# Antibody Fv variants against an EfeO-type cupredoxin-like domain

Target, an EfeO-type cupredoxin-like domain-containing protein from Actinomycetota: MRSKTAIRKPVGSIGAVVATALLAGACGGGSGSSSVAVEPEDGVLRIVADDTHDFDADAYVVSAGELRVDYVQSGFQNHTLVIEGIEDQMRLEVENGGRDSGTVTLQPGRYIIYCDVAGHRDGGMEARLLVE

Starting Fv, numbered sequentially along each chain: VH: QVQLQQSGPELVRPGVSVKISCKGSGHDSDNYVMHWVRQSHVKSLEWIGVIFVLFDKINYNQRFKGKATMTVDKSSSTAYLELARLTSEDSAIYYCSRNEYYGGELTMYWGQGTTLTVSS VL: DIMLTQSPLSLPVSLGDQASISCRSSQGLLFSDGNTYLEWYLQKPGQSPKLLIYKVSNRYSGVPDRFSGSGSGTDFILKISRVEAEDLGVYYCFQINPDSFTFGGGTKLEIK

The two are predicted to dock like this:
Amino acid sequence: MRSKTAIRKPVGSIGAVVATALLAGACGGGSGSSSVAVEPEDGVLRIVADDTHDFDADAYVVSAGELRVDYVQSGFQNHTLVIEGIEDQMRLEVENGGRDSGTVTLQPGRYIIYCDVAGHRDGGMEARLLVE
Amino acid sequence: QVQLQQSGPELVRPGVSVKISCKGSGHDSDNYVMHWVRQSHVKSLEWIGVIFVLFDKINYNQRFKGKATMTVDKSSSTAYLELARLTSEDSAIYYCSRNEYYGGELTMYWGQGTTLTVSS
Amino acid sequence: DIMLTQSPLSLPVSLGDQASISCRSSQGLLFSDGNTYLEWYLQKPGQSPKLLIYKVSNRYSGVPDRFSGSGSGTDFILKISRVEAEDLGVYYCFQINPDSFTFGGGTKLEIK
């Protein structure tokens, strides 16, 4: 059974005080977060969005090589999934309880995945993709 | 090619409950959304609610909370709508609709409708 | 609740005419993802509704190009460039907001 935890980054510093946090929407609110990295199951990495600006985990860990990704929306909002620096290699899009899937070939390294809908990344919709 | 087959017409007395089924046929996944709507002469089309089947997540129209209960049996590909404490105002044709979004493209299926008549 | 008001309630036409059906919402329909989830349906007598247009202007698979949707904010229009007999029936607009899914009251397209 897949974890249903929403990824929320702790607001470690409120250096940009309450007003900035409210404007950035960094604390989208949500329950059931996971601190462990999500790994592929049966060779497929599932990434889940909802109606917050967040993914279902803060980090994902995969092996180098070809990665199969299933991107699934548990809510209504349109969200995308891209990998920083190689956005042209895979762009997945979900909305209204739907899904999308794709493949990408990755070298070992640390990557960032994010949603490229305007304002969503700034609102916290990004996560680490660790390729080993 | 999903086809949705709803249960047959119901004639019931006020105060009872009824459960309408919507069975999908064809090869199927659980990654879809199921809507329920009803249609009467007086109020025309009304949205009852939606279930995100993969996640068992349900959103009801506020007007139908306490009246309607939606469930899905994934093993039989059958959605159910239960309506409680029926009155004549619940007489309508009830439709299920299955929506599938994949990569931003929508595929939609409708059941044939189930006529519910509540008479004293 | 978001209310949708359609006009006209009845639209008599001759075959080959252009038809326009209006849907006005009680508030803006721009969703937080930058999309507007407004749909148009046709219901023929004795049938379930059939999707024509989604996201304001996207024609559903198999829908003829004589159907077009447009609009933004609170004002939306369905146009039929050349009405055919198969187009007769009742047209509904429908909007999607996470906690408010609402139909318009319908517009009957019928022969003069």
């Amino acid at each position: 059974m897949r974890s249903k935890t929403a990824i929320r980054k702790p607001v470690g510093s409120i250096g940009a005080v309450v007003a900035t946090a409210l404007l950035a929407g960094a604390c989208g609110g949500g329950s059931g977060s996971s601190s462990v990295a999500v790994e592929p199951e049966d060779g497929v990495l599932r990434i889940v969005a909802d109606d917050t600006h967040d993914f279902d985990a803060d980090a994902y860990v995969v092996s180098a090589g070809e990665l199969r990704v299933d991107y699934v929306q548990s809510g209504f909002q349109n969200h995308t999934l891209v990998i920083e620096g190689i956005e042209d290699q895979m762009r997945l899009e979900v909305e209204n309880g739907g899904r999308d899937s794709g493949t990408v070939t990755l070298q070992p390294g640390r990557y960032i995945i994010y949603c490229d809908v305007a304002g969503h990344r700034d609102g916290g919709m990004e996560a680490r993709l660790l390729v080993e | 090619q999903v086809q949705l087959q709803q249960s047959g017409p119901e004639l019931v007395r006020p105060g009872v409950s009824v459960k309408i089924s919507c069975k999908g046929s064809g090869h199927d996944s659980d990654n879809y959304v199921m809507h329920w709507v009803r249609q009467s002469h007086v109020k025309s089309l009304e949205w009852i609610g939606v279930i995100f089947v993969l996640f068992d997540k349900i959103n009801y129209n506020q007007r139908f909370k306490g009246k309607a209960t939606m469930t899905v049996d994934k093993s039989s590909s059958t959605a159910y709508l239960e309506l409680a404490r029926l009155t004549s105002e619940d007489s309508a044709i009830y439709y299920c609709s299955r929506n599938e979004y994949y990569g931003g493209e929508l595929t939609m299926y409708w059941g044939q409708g189930t006529t519910l008549t509540v008479s004293s | 609740d978001i209310m949708l008001t359609q006009s006209p309630l009845s639209l008599p036409v001759s075959l080959g005419d252009q038809a326009s059906i209006s849907c006005r919402s009680s508030q803006g329909l721009l969703f937080s993802d930058g999309n507007t989830y407004l749909e148009w349906y046709l219901q023929k007598p004795g049938q379930s509704p059939k999707l024509l247009i989604y996201k304001v202007s996207n024609r559903y698979s198999g829908v003829p190009d004589r159907f077009s949707g447009s609009g933004s904010g609170t004002d939306f229009i369905l146009k039929i460039s050349r009405v055919e007999a198969e187009d007769l029936g009742v047209y509904y607009c429908f909007q999607i907001n996470p906690d408010s899914f609402t139909f318009g009251g319908g517009t009957k397209l019928e022969i003069k």

All structures and binding effects described here were predicted by computation, not measured in the laboratory.

## 1. VH F55W

In the VH F55W variant, predicted recognition of the target was intact. The CDR-H2 phenylalanine had rested against target V48, V72, Q73 and S74, and tryptophan kept all but Q73. The larger ring brought no apparent benefit, and the starting design remained the reference.

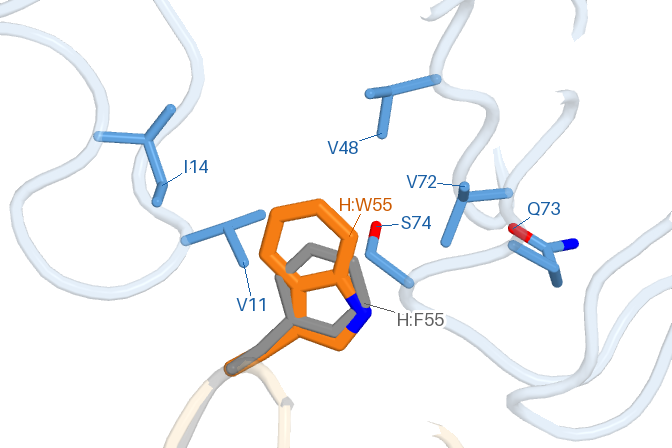
VH F55W near target V48, V72, Q73 and S74, with the old binder overlaid on the new pose (old side chain gray, new orange, target blue). In every panel, a dashed line is a polar contact in that particular model; the description keeps to bonds found in a majority of the models.

## 2. VH G103D

VH G103D against the reference was a predicted tie. This CDR-H3 position lost its backbone hydrogen bond with target R99 and placed a negative charge near target D100. New contacts, including VH Y101 with target V94 and G98, may have compensated. The mutation was not kept.

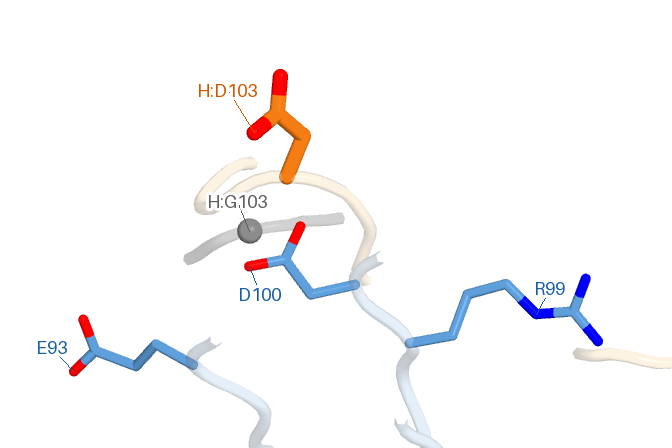
VH G103D with target E93, R99 and D100.

## 3. VL P98L

VL P98L matched the reference in predicted binding. The CDR-L3 proline had lain against target F76, whereas leucine only grazed it, suggesting that this contact contributed little. Proline stayed.

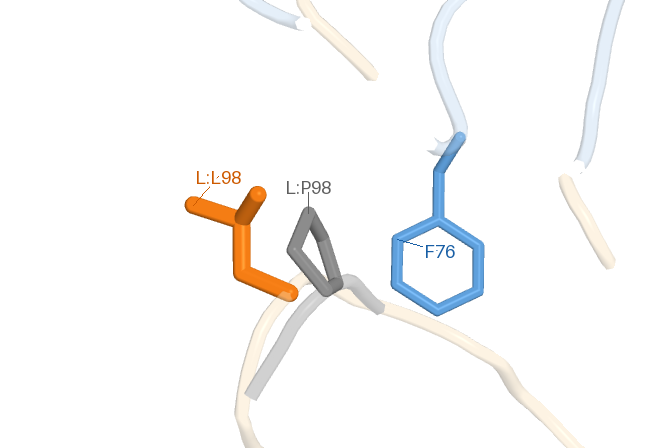
VL P98L beside target F76.

## 4. VH G103A

Taken on its own, VH G103A appeared binding-neutral in the model. Alanine preserved the backbone hydrogen bond with target R99, but its methyl group found no partner. Target F76 gained VH V50 as a neighbor and lost VL P98. The reference was unchanged.

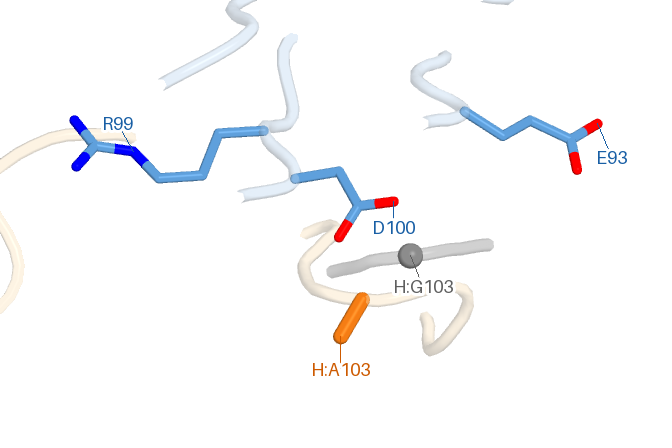
VH G103A with target E93, R99 and D100.

## 5. VH K57N+VL I96H

For VH K57N+VL I96H, the prediction was no change in binding. In CDR-H2, asparagine hydrogen-bonded to the target S74 backbone as lysine had. In CDR-L3, histidine gave up isoleucine's contact with target F76 and only brushed target N96, while VH V50 met F76. Neither mutation was kept.

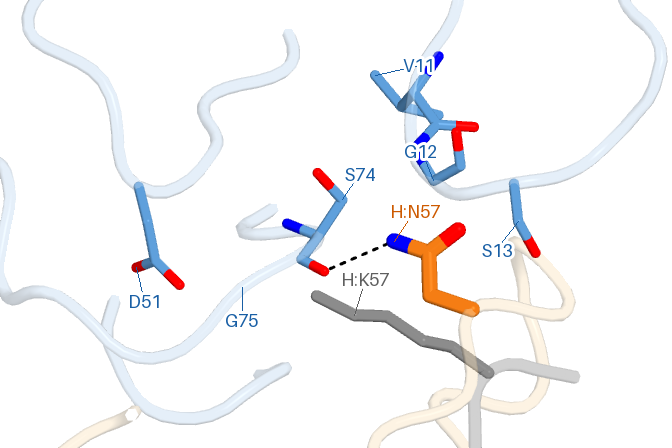
VH K57N near target V11, G12 and S74.

## 6. VH N99I+Y101N

In the VH N99I+Y101N variant, predicted recognition of the target was better. Within CDR-H3, position 99 went from no steady contact to a slight touch on target N96. VH Y101 had leaned on target E95 and N96; asparagine instead hydrogen-bonded to the E95 backbone and met target G98, preserving the backbone bond with target R99.

A small polar side chain may have fitted this loop more closely, although neither mutation was tested alone. The pair became the reference.

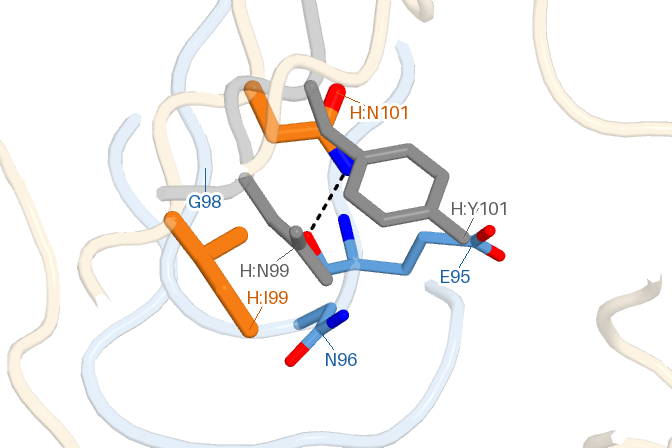
VH N99I+Y101N with target E95, N96 and G98.

## 7. VH F52V+G103N

Comparing VH F52V+G103N with the reference, the predicted advantage went to the reference. In CDR-H2, F52 had spanned target S74, G75, F76 and G97, but valine reached only S74. VH N103 kept the backbone bond with target R99 and added one to the target S101 backbone.

The pose shifted, and VL I96 left target F76. Losing the broad aromatic face was a plausible cause, though not an isolated one. Both mutations were dropped.

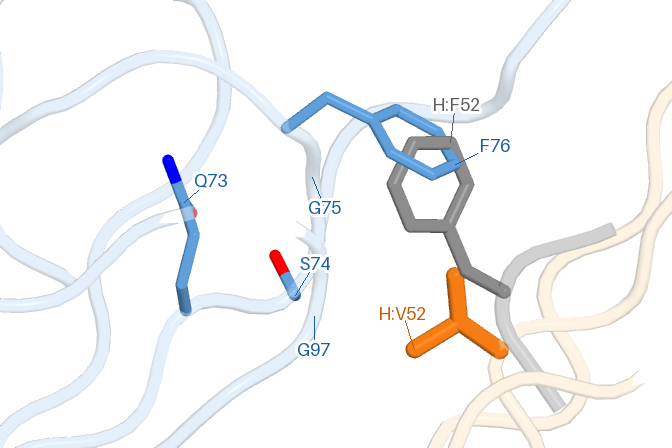
VH F52V with target S74, G75, F76 and G97.

## 8. VH G104L

VH G104L outperformed the reference in predicted binding. The CDR-H3 glycine had made no steady contact, whereas leucine settled against target E93 and E95, probably using the nonpolar stems of these glutamates. That seemed to outweigh the loss of VH N101's hydrogen bond to E95, and the mutation was carried forward.

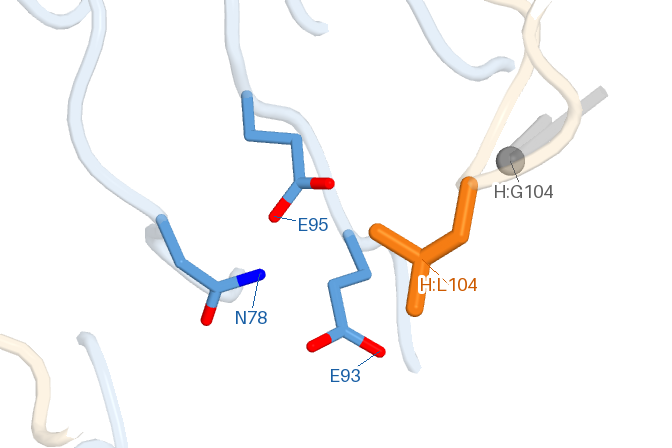
VH G104L near target N78, E93 and E95, with the old binder overlaid on the new pose.

## 9. VL Y37E+K55I

Taken together, VL Y37E+K55I appeared to disfavor binding in the model. In CDR-L1, glutamate lost tyrosine's hydrogen bond to the target N78 backbone and found no steady partner. In CDR-L2, isoleucine could not replace lysine's salt bridge with target E95, and met target R8 in a shifted pose. Either loss could have mattered, and the pair was discarded.

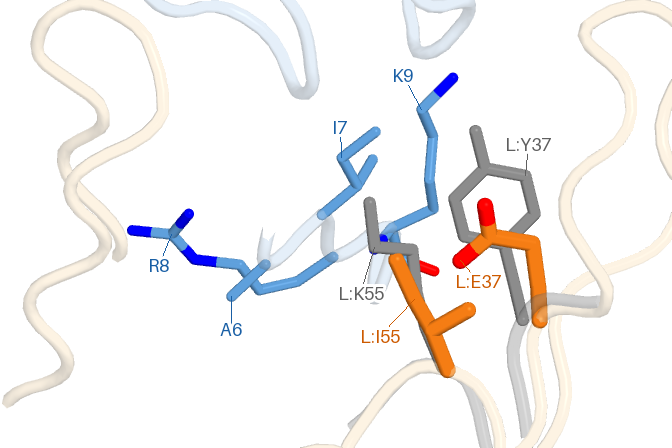
VL Y37E+K55I with target A6, I7, R8 and K9, the old binder overlaid on the new pose.

## 10. VH Y102N

For VH Y102N, the likely result was unchanged binding. The CDR-H3 tyrosine had covered target R99 and D100, while asparagine made only glancing contact with R99. The ring seemed dispensable, but with no predicted gain the reference kept it.

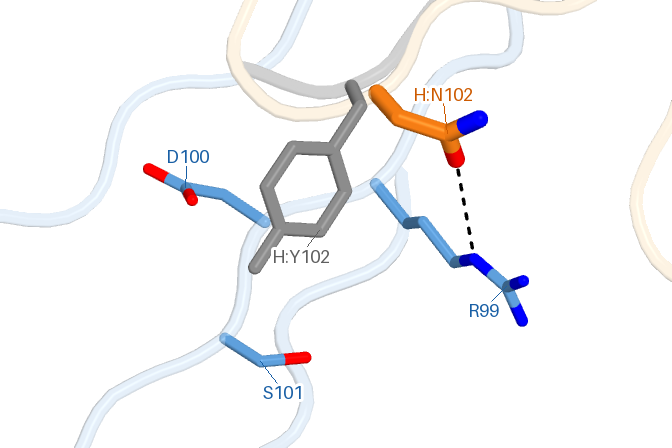
VH Y102N with target R99, D100 and S101.

## 11. VH G103S

In the VH G103S variant, predicted recognition of the target improved. Serine kept the backbone bond with target R99 and added a hydrogen bond to target D100. VH N101 regained its bond to the target E95 backbone, while VH Y102 left D100.

A small hydroxyl donor plausibly suited this carboxylate in a way that alanine and aspartate, tried on an earlier reference, could not. Serine was carried forward.

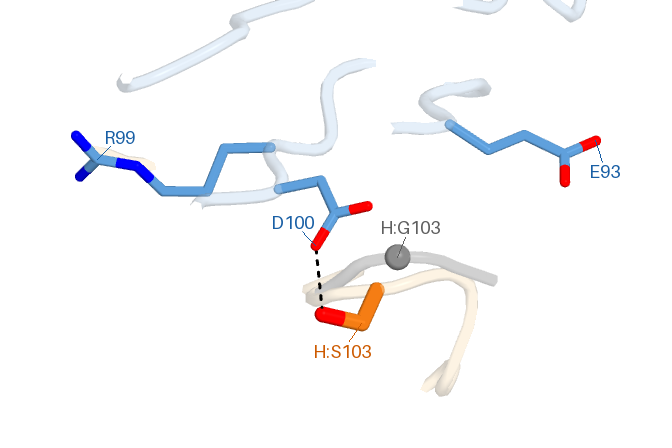
VH G103S with target E93, R99 and D100.

## 12. VL Y37H

Between VL Y37H and the reference, predicted binding was even. Histidine lost the hydrogen bond to the target N78 backbone and only skimmed target F76. That bond therefore looked nonessential, pointing tentatively to the new negative charge or the lost salt bridge in variant 9. Tyrosine stayed.

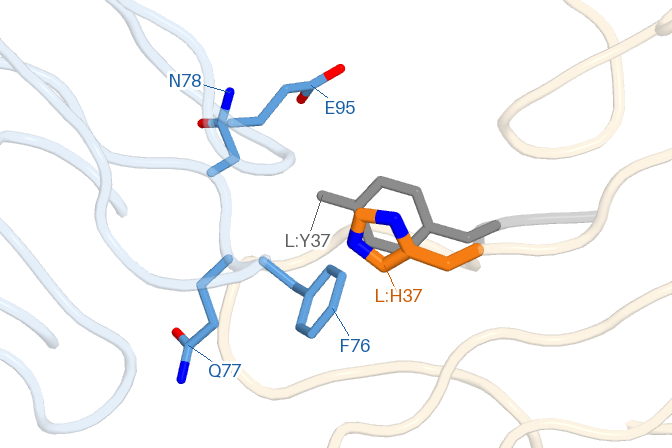
VL Y37H with target F76, Q77, N78 and E95.

## 13. VL F101L

VL F101L ranked above the reference in predicted binding. Both side chains at this CDR-L3 position contacted target F76, so the contacts did not explain the gain. The smaller, flexible leucine may have fitted the ring more comfortably. It joined the reference.

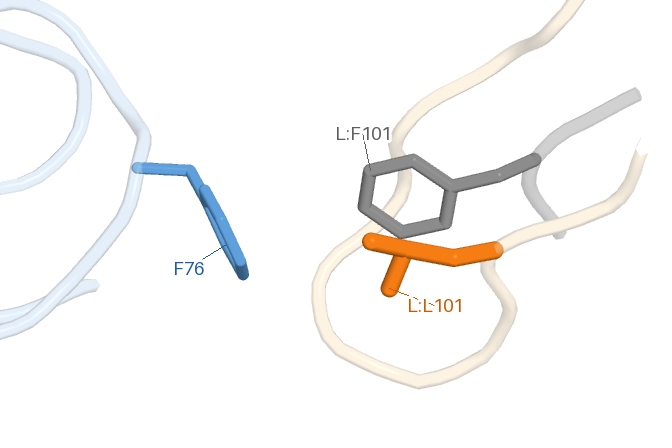
VL F101L beside target F76.

## 14. VH K57H

On its own, VH K57H was predicted to disfavor binding. Histidine kept the hydrogen bond to the target S74 backbone but lost lysine's contacts with target V11 and G12. Lysine had not made those contacts when asparagine was tolerated in variant 5, so its reach may have mattered only in the later complex. Lysine was retained.

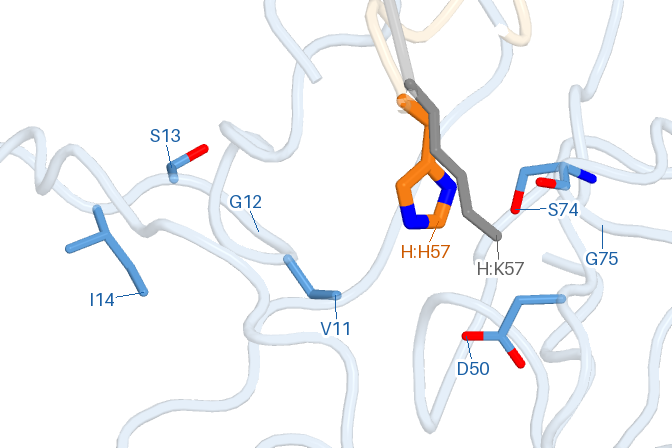
VH K57H near target V11, G12 and S74.

## 15. VH N31D+S103K

For VH N31D+S103K, the model indicated no change in binding. In CDR-H1, aspartate stayed against target R99 and added a salt bridge to it. VH K103 kept the R99 backbone bond, exchanged serine's hydrogen bond to target D100 for a salt bridge, and bonded to the target S101 backbone.

The cost of stripping water from these charges may have cancelled their attraction. Neither mutation was kept.

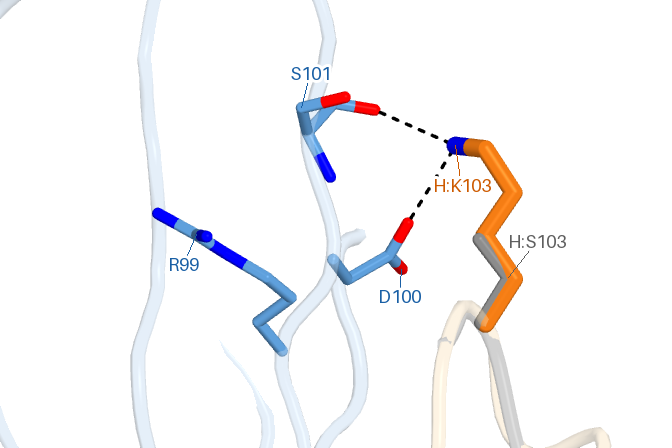
VH S103K with target R99, D100 and S101.

## 16. VL D33S

In the VL D33S variant, predicted recognition of the target was preserved. The CDR-L1 serine stayed against target Q77 and N78, trading aspartate's hydrogen bond to the N78 backbone for a backbone-mediated one with Q77. The negative charge seemed unnecessary, but the reference stood.

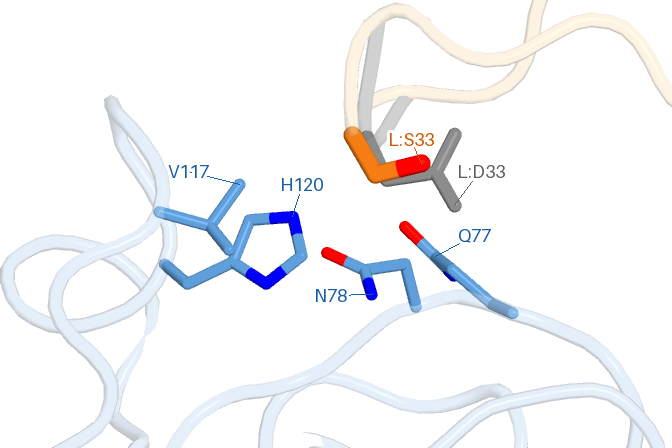
VL D33S with target Q77, N78, V117 and H120.

## 17. VL S32D+D33H

VL S32D+D33H and the reference were tied in predicted binding. VL S32 had hydrogen-bonded to target H53, Q77 and H120; aspartate bonded to both histidines and rested against Q77. VL H33 left target Q77 and N78 for a hydrogen bond to the target A118 backbone. CDR-L1 apparently exchanged comparable polar contacts, and the pair was not adopted.

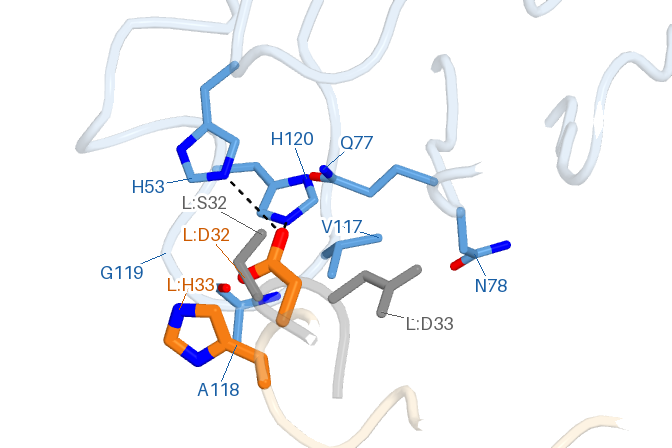
VL S32D+D33H with target H53, Q77, N78, A118 and H120.

## The resulting design

The best design, from variant 13, combined VH N99I+Y101N+G103S+G104L with VL F101L. Its predicted binding was far better than that of the starting Fv, and its interface was modelled with confidence.

Final sequence: VH: QVQLQQSGPELVRPGVSVKISCKGSGHDSDNYVMHWVRQSHVKSLEWIGVIFVLFDKINYNQRFKGKATMTVDKSSSTAYLELARLTSEDSAIYYCSRIENYSLELTMYWGQGTTLTVSS VL: DIMLTQSPLSLPVSLGDQASISCRSSQGLLFSDGNTYLEWYLQKPGQSPKLLIYKVSNRYSGVPDRFSGSGSGTDFILKISRVEAEDLGVYYCFQINPDSLTFGGGTKLEIK

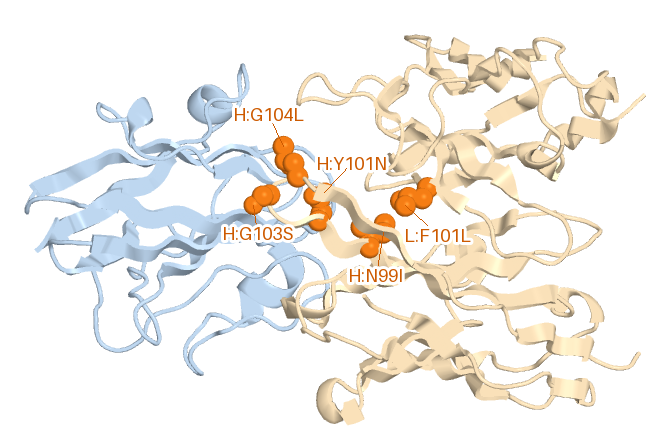
The final complex, with the target pale blue, the binder pale orange and the side chains that differ from the start as orange spheres.

## What this target wants from a binder

The predictions favored a close fit of CDR-H3 along target residues 93 to 100. This meant leucine at VH 104 against the glutamates, serine at VH 103 bonding to D100, and backbone pairing with R99. Asparagine at VH 101 and isoleucine at VH 99 were supported only as a pair.

Around target F76, the preferred design had a largely nonpolar cradle of VH H35, V50 and F52 with VL I96 and L101, where leucine surpassed phenylalanine. VH K57 supplied a long side chain reaching target V11 and G12, and VL K55 a positive charge for target E95. CDR-L1 accepted several polar arrangements near target Q77 and N78.

The predictions argued against histidine at VH 57, shrinking VH F52 alongside G103N, and removing the VL K55 charge alongside Y37E. A larger ring at VH 55 and extra salt bridges to target R99 and D100 brought no predicted gain.